A nanobody against a DUF4160 domain protein

Picture an arginine on the side of a helix, its long, positively charged side chain within reach of a nanobody's loops. That is our landmark on the target, a DUF4160 domain-containing protein from Methylobacteriaceae. Every structure and binding effect here is computed rather than measured.

Here is the target: MGYARLPTVLRLGSLRVVIYPADHRPAHVHMIGDGNEAVFILGCPDGPIVLRENRGFAFATVRAIARDLAGHRAHLCESWRHIHG

And here is the starting nanobody: QVQLVESGGGLVQAGGSLRLSCAASGSIFSTHDMGWYRQAPGKQRELVAVIDTDGFPLYADSVEGRSTISSDNAKNTVYLQLSSLKPEDTAVYYCNAASSSARYGGGGEDYWGQGTQVTVSS

Modelled complex:
């Protein structure tokens, strides 16, 4: 049995925003694409977006991702809560 | 063409504070995101804090809650206030200006300062 779930909760251009069911607090997302990965803490509900880790993204890309994530934070925090309670 | 000059580094005891300044030789704050990066010996350069042209900041987890990035556009200067300093914060701190028109592809104009040493002793 088991229901396979796609962990992508949002797409930003060619990049996937991923919440894994097995991850733990604080609420965070994985940005995946172009052979790279970064982890951002969401700061739910009202805290700042924070860069936890960057593997391969250029600094300019990290900044752009963070700004776009902030624009989607309410949705992403809701998605985290739905998946992790 | 544009020069960035960092200042404010030095030797400080753990638990102390420093304010780093980065003066730009031209008016670039309306077109460039400003930021601070650091590199410890044997490590890759890492983001510390950046601020975009609209004033939106992004901090690294390692300094969140004890750092503040700000800019004074009239003086073409960006600041990084660090507090509760730890020996792990010891690094050369670099100022960066990156074109705000760069997006997910990277690229665009980048300027780097020469760096300022911050050394935190216990």
């Amino acid at each position: 049995m088991g229901y396979a779930r796609l962990p992508t909760v949002l797409r930003l251009g060619s990049l996937r925003v991923v919440i894994y069911p097995a991850d733990h607090r604080p609420a965070h997302v994985h940005m995946i694409g172009d052979g790279n990965e970064a982890v951002f803490i969401l700061g739910c509900p009202d805290g700042p977006i924070v860069l936890r880790e960057n593997r391969g993204f250029a600094f300019a890309t990290v900044r752009a991702i963070a700004r776009d994530l902030a624009g989607h934070r309410a949705h992403l925090c809701e998605s985290w809560r739905h998946i992790h309670g | 063409q544009v020069q960035l000059v960092e200042s404010g580094g030095g030797l400080v005891q753990a638990g102390g504070s420093l304010r780093l300044s980065c003066a730009a030789s031209g008016s670039i704050f309306s077109t460039h995101d400003m930021g601070w990066y650091r590199q410890a010996p044997g490590k890759q350069r890492e983001l510390v804090a950046v601020i975009d042209t609209d004033g939106f900041p992004l901090y690294a987890d390692s300094v969140e809650g004890r750092s503040t990035i700000s800019s004074d556009n009239a003086k073409n200067t960006v600041y990084l206030q660090l507090s509760s300093l730890k020996p792990e914060d010891t690094a050369v701190y670099y100022c960066n200006a990156a074109s705000s028109s760069a997006r997910y592809g990277g690229g665009g104009e980048d300027y780097w300062g020469q760096g300022t040493q911050v050394t935190v002793s216990s």

Numbering runs sequentially along each chain, without an antibody scheme. Our arginine is the target's Arg63, and it forms a salt bridge with the binder's Asp33. The binder's CDR2 covers the same helix and a neighboring strand, while CDR3 lays Tyr104 against the helix and the target's Leu12 and Leu15. Replacements are always in the binder, and each design is built on and compared with the best so far, the incumbent.

We begin in CDR2 with Gly55Asp, a variant predicted to bind more tightly than the starting nanobody. Neither residue keeps steady contact with the target, although the binder's Tyr104 now also rests against the target's Asp68. Extra negative charge may suit this arginine-bearing helix, but the local contacts offer no explanation. Asp55 is carried forward.

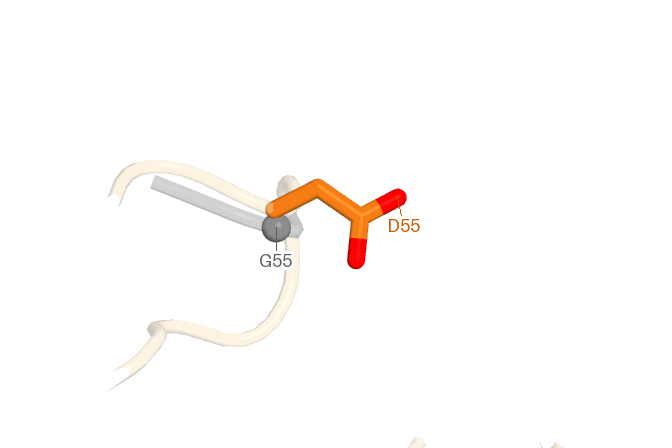
Gly55Asp, with no target residue near enough to draw; close-ups show the old side chain in gray, the new in orange and target residues in blue. Dashes in these pictures mark polar contacts in a single prediction; a bond that most other predictions lack is treated as absent in the text.

Following Asp54Glu, the nanobody is expected to bind about as tightly as the incumbent. The aspartate in CDR2 forms a salt bridge with the target's Arg67, whereas the longer glutamate finds no lasting partner. That bridge therefore looks dispensable, perhaps because exposed charges are nearly as content in water. We keep Asp54.

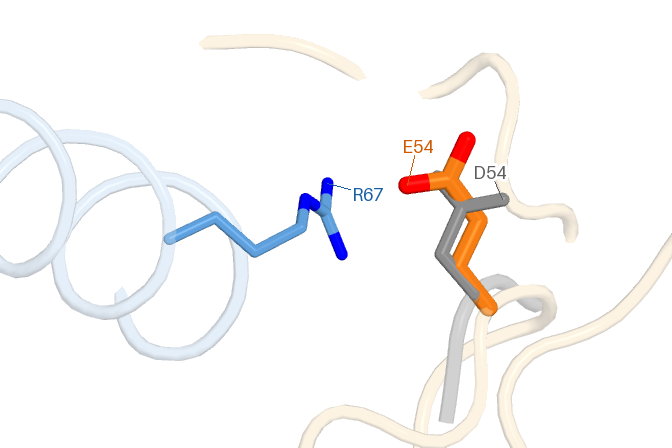
Asp54Glu beside the target's Arg67.

Predicted binding strength for Asp33Asn + Val50Pro + Asp52Thr + Asn96Tyr is far below the incumbent's. No reliable bound arrangement emerges, so we can only consider what is removed. The binder's Asp33 and Asp52 pair with the target's Arg63 and Arg67, its Val50 leans on Arg63, and its Asn96 grazes that same arginine. Neutralizing both acids could hurt, as could a proline in a strand, but we cannot separate the effects. The incumbent stays.

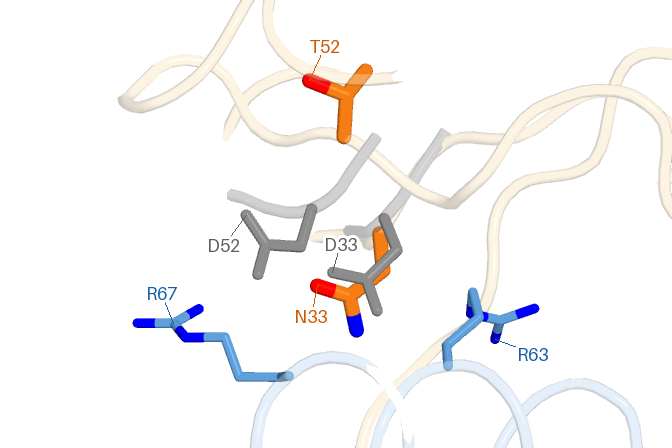
Asp33Asn and Asp52Thr with the target's Arg63 and Arg67, the variant overlaid on the earlier pose.

In the model, Asp55Gly + Ala102Gly renders the binder much less sticky toward the target. Position 55 has no steady contact either way, and CDR3 loses only a light touch between position 102 and the target's Ala60. Undoing the earlier gain probably contributes, and glycines may loosen the loops, but the contacts do not account for so large a drop. Both replacements are discarded.

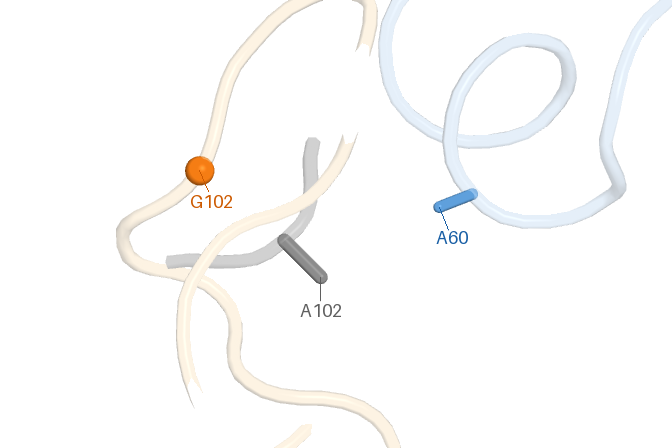
Ala102Gly near the target's Ala60.

For Ser99Gln + Ser101Pro, computed binding is higher. Neither CDR3 serine has a steady partner, but Gln99 brushes the target's Arg63 and Pro101 sits against its Ala64. A proline offers a small nonpolar surface and restrains the loop, which may suit this alanine-rich stretch of helix. The binder's Tyr59 also gains a backbone hydrogen bond with the target's Ile49. The credit belongs to the pair, and both join the incumbent.

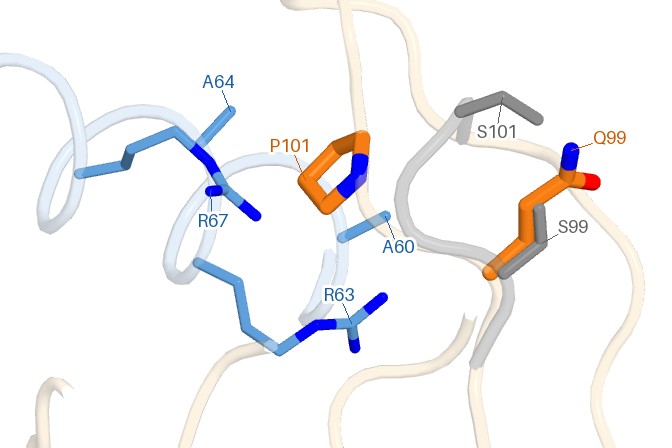
Ser99Gln and Ser101Pro with the target's Ala60, Arg63, Ala64 and Arg67, the old binder overlaid on the new pose.

The Pro57Ile variant is predicted to bind more tightly than the incumbent. Both residues only skim the target's Ile49, so the change in contacts lies elsewhere. The binder's Asp61 gains a salt bridge with the target's Arg52 and contact with its Ile41, and the binder's Phe56 shifts from Ile49 to the target's Arg67, while Tyr59 gives up its new hydrogen bond. Isoleucine favors an extended backbone and may let CDR2 settle better along the target's strand. We carry it forward.

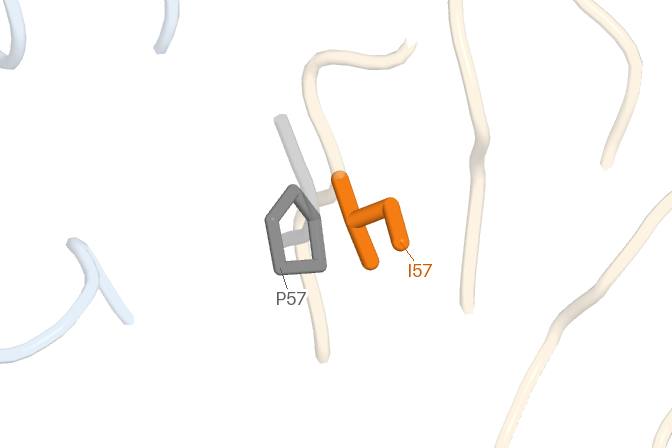
Pro57Ile, with no target residue close enough to show.

Following Phe56Trp + Asn96Tyr + Ala98Tyr + Pro101Asp, the nanobody is expected to bind far less tightly. Trp56 covers the same target residues as the phenylalanine, Ala66, Arg67 and Ala70. The new tyrosines at 96 and 98 reach the target's Phe59 and Ala60, while Asp101 loses the proline's hold on Ala64. Crowding or a less well shaped CDR3 could be responsible, though no single cause is isolated. Added contacts need not mean a better design, and the incumbent stands.

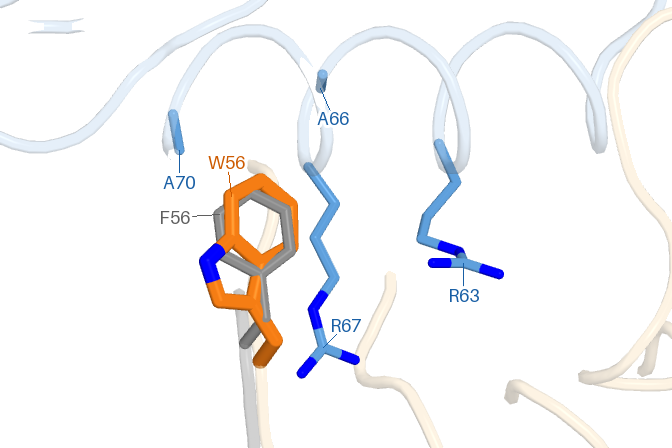
Phe56Trp among the target's Arg63, Ala66, Arg67 and Ala70.

Predicted binding strength for Gln99Glu + Gly108Val seems level with the incumbent's. Glu99 stays at the fringe of the target's Arg63 and forms no salt bridge despite its charge. Val108 gives CDR3 a new contact with the target's Ala60, and a hydrogen bond to the target's Thr61 passes from the backbone of the binder's Tyr104 to that of Gly105. The effects may be small or may cancel, and we adopt neither replacement.

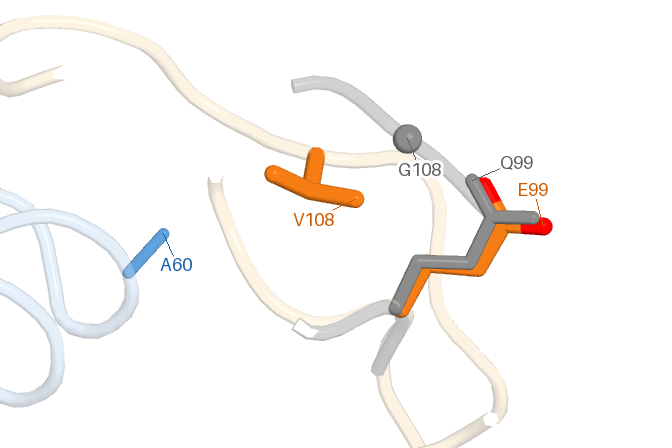
Gln99Glu and Gly108Val, with the target's Ala60.

Leu58Ile makes the modelled binder less sticky. Leu58, in CDR2, nestles among the target's Phe40, Ile49, Val50, Leu51 and Ala66. Isoleucine keeps Ala66 and meets Arg63, but loses the rest of that hydrophobic pocket. The two side chains are isomers, so shape is the likely issue: isoleucine branches next to the backbone, while leucine carries its fork farther out. Leu58 stays.

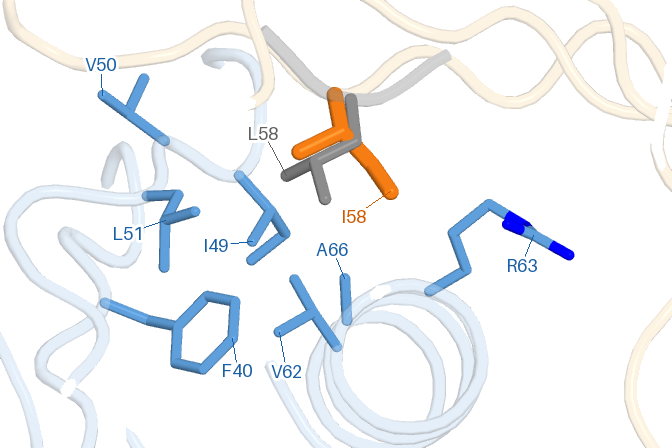
Leu58Ile with the target's Phe40, Ile49, Val50, Leu51, Val62, Arg63 and Ala66.

For Tyr104Met, computed binding is about steady. The tyrosine lies against the target's Leu12, Gly13, Leu15, Ala64, Ile65 and Asp68, with hydrogen bonds to Asp68 and, through its backbone, Thr61. Methionine holds no steady contact at all. The contacts cannot explain why this costs so little, and they apparently overstate the tyrosine's importance. With nothing gained, Tyr104 remains.

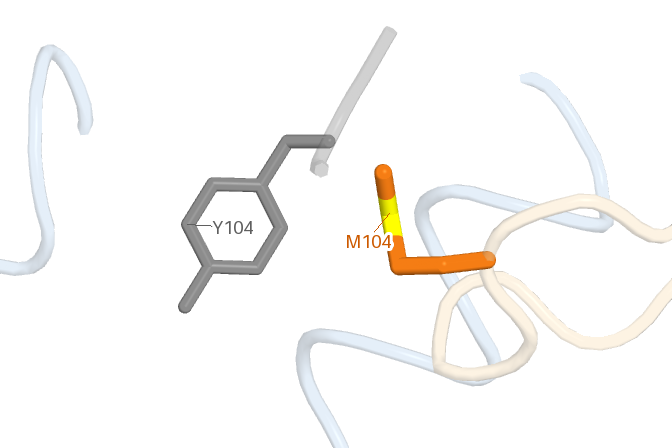
Tyr104Met, with the old binder overlaid on the new pose and no target residue near enough to draw.

The Leu58Lys + Pro101Val + Tyr104Trp + Gly106Gln variant is predicted to bind far less tightly than the incumbent. The model cannot place it with confidence. Lysine would bring a charge into the pocket that Leu58 fills, making it a plausible suspect. But the CDR3 replacements also alter residues lying along the target's helix from Ala60 to Asp68, so the blame stays unassigned. We keep none of them.

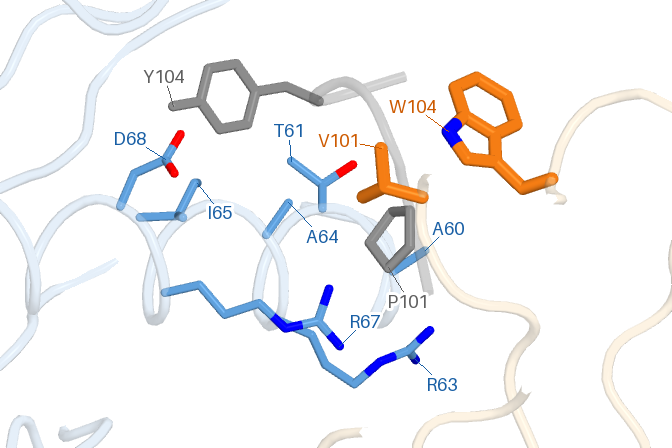
Pro101Val and Tyr104Trp along the target's helix from Ala60 to Asp68, the variant overlaid on the earlier pose.

Following Ala102Ser + Arg103Gly + Gly107Ser + Gly108Val, the nanobody is expected to bind more tightly. Val108 meets the target's Ala60, which the glycine does not, and the backbone of the binder's Gly106 gains a hydrogen bond to the target's Thr61. The serines make no steady contact, and position 103 still just brushes the target's Ala64. Removing a positive charge near the target's arginines may help, as may a reshaped loop. Val108 has already appeared in a design with no net gain, so we cannot simply credit it. The whole set enters the incumbent.

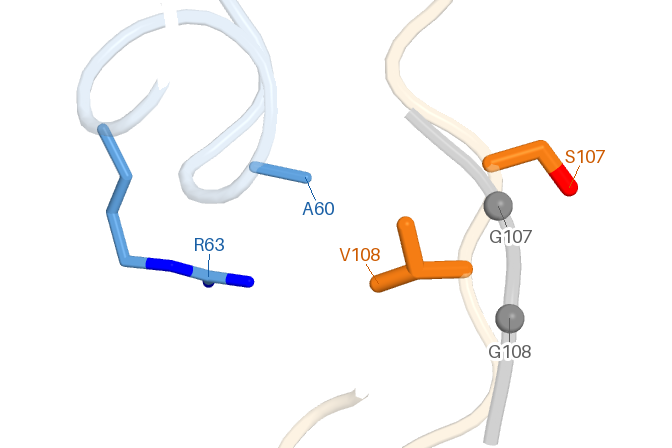
Gly107Ser and Gly108Val near the target's Ala60 and Arg63.

Predicted binding strength for Val108Gln seems level with the incumbent's. Glutamine preserves the contact with the target's Ala60 and adds a hydrogen bond to its Arg63. That bond may merely replace one to water. The position appears to accept polar and nonpolar side chains, and we stay with valine.

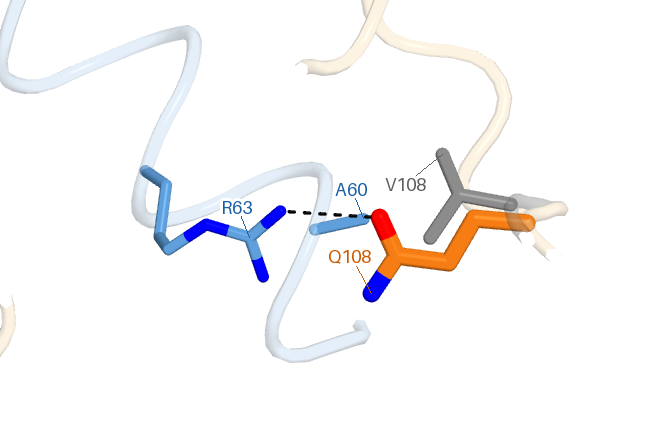
Val108Gln beside the target's Ala60 and Arg63.

In the model, Phe56Leu + Leu58Ile leaves the binder less sticky. Leu56 keeps the ring's target partners, Ala66, Arg67 and Ala70, while Ile58 again withdraws from most of the pocket. CDR2 gains backbone hydrogen bonds with the target's Ile49, but the binder's Leu47 loses the target's Leu51 and Phe59. Since Leu58Ile is unfavorable alone, we need not blame Leu56. The incumbent is unchanged.

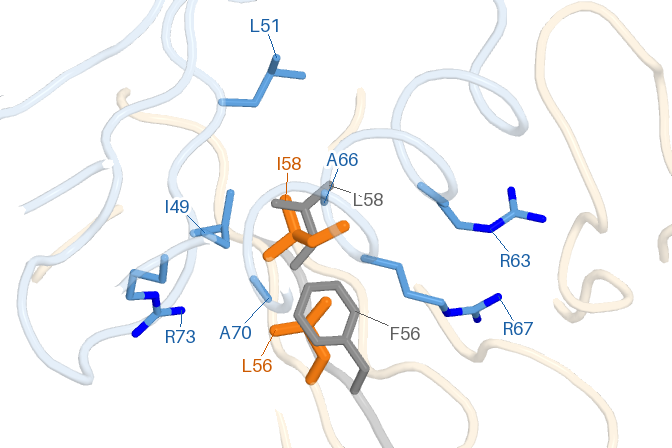
Phe56Leu and Leu58Ile with target residues including Ile49, Leu51, Ala66, Arg67 and Ala70.

For Leu58Met + Gln99Trp, computed binding is much lower. There is no trustworthy pose to inspect. Flexible methionine may fill the leucine's pocket poorly, or bulky tryptophan may disturb CDR3 where the backbone of Gln99 now hydrogen bonds to the target's Arg63. Either could contribute, and we discard both.

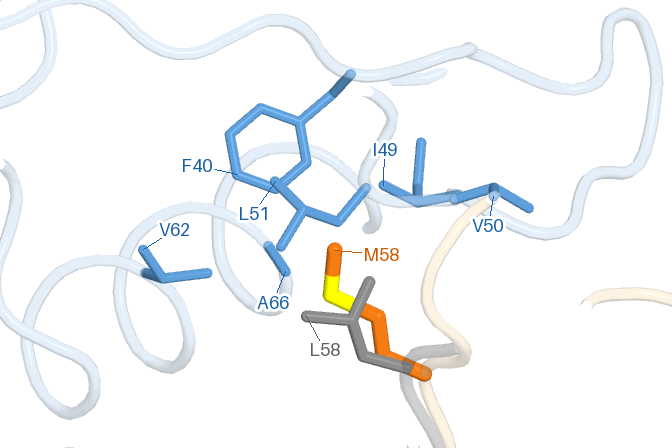
Leu58Met among the target's Phe40, Ile49, Val50, Leu51, Val62 and Ala66, the variant overlaid on the earlier pose.

The Phe56Ile + Leu58Ile variant is predicted to bind less tightly than the incumbent. Ile56 retains the target's Ala70 but loses Ala66 and Arg67, and Ile58 once more touches only Arg63 and Ala66. The extra backbone bonds to the target's Ile49 return, evidently without making up the loss. The effect of Ile56 itself remains unresolved, and neither replacement is kept.

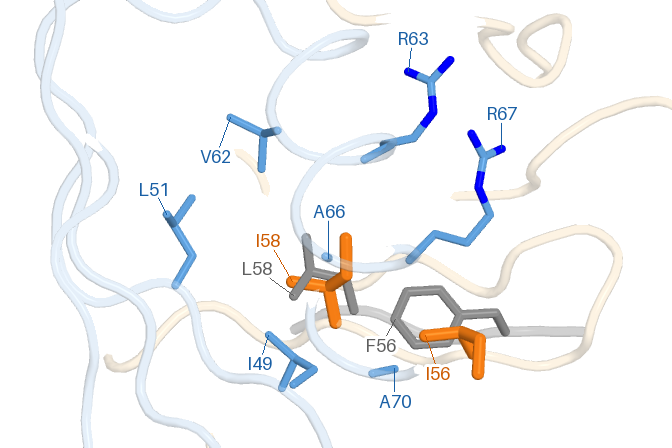
Phe56Ile and Leu58Ile with target residues including Ile49, Leu51, Arg63, Ala66, Arg67 and Ala70.

The best design overall thus carries Gly55Asp + Pro57Ile + Ser99Gln + Ser101Pro + Ala102Ser + Arg103Gly + Gly107Ser + Gly108Val. It is predicted to bind far better than the starting nanobody, with a confidently modelled interface.

Here is its sequence: QVQLVESGGGLVQAGGSLRLSCAASGSIFSTHDMGWYRQAPGKQRELVAVIDTDDFILYADSVEGRSTISSDNAKNTVYLQLSSLKPEDTAVYYCNAAQSPSGYGGSVEDYWGQGTQVTVSS

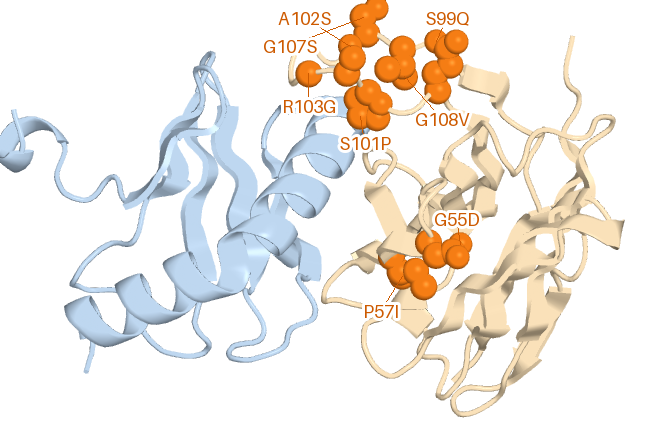
The final complex, with the target in pale blue, the binder in pale orange and side chains that differ from the start as orange spheres.

So what does this target want? The predictions most clearly favor leucine at binder position 58, filling the pocket around the target's Phe40, Ile49 and Leu51. Beside it, the binder's Tyr59 and Asp61 make backbone bonds with the target's Leu51, and Asp61 pairs with its Arg52. The favored design also holds the target's Arg63 with Asp33 and Val50, lays Phe56 on the helix, and surrounds the target's Phe59 with framework residues Tyr37, Arg45, Leu47 and Trp112, though none of these is tested alone.

The predictions also favor aspartate at binder position 55 and isoleucine at 57, probably for indirect reasons. In CDR3 they favor Gln99 with Pro101, and Ser102, Gly103, Ser107 and Val108 as a group, while tolerating the single replacements tried at 54, 104 and 108. They argue against isoleucine at 58 and, less specifically, against combinations that strip the acids facing the arginines or add bulky aromatics to CDR3. Above all, they favor keeping the pocket filled, with a shape that fits.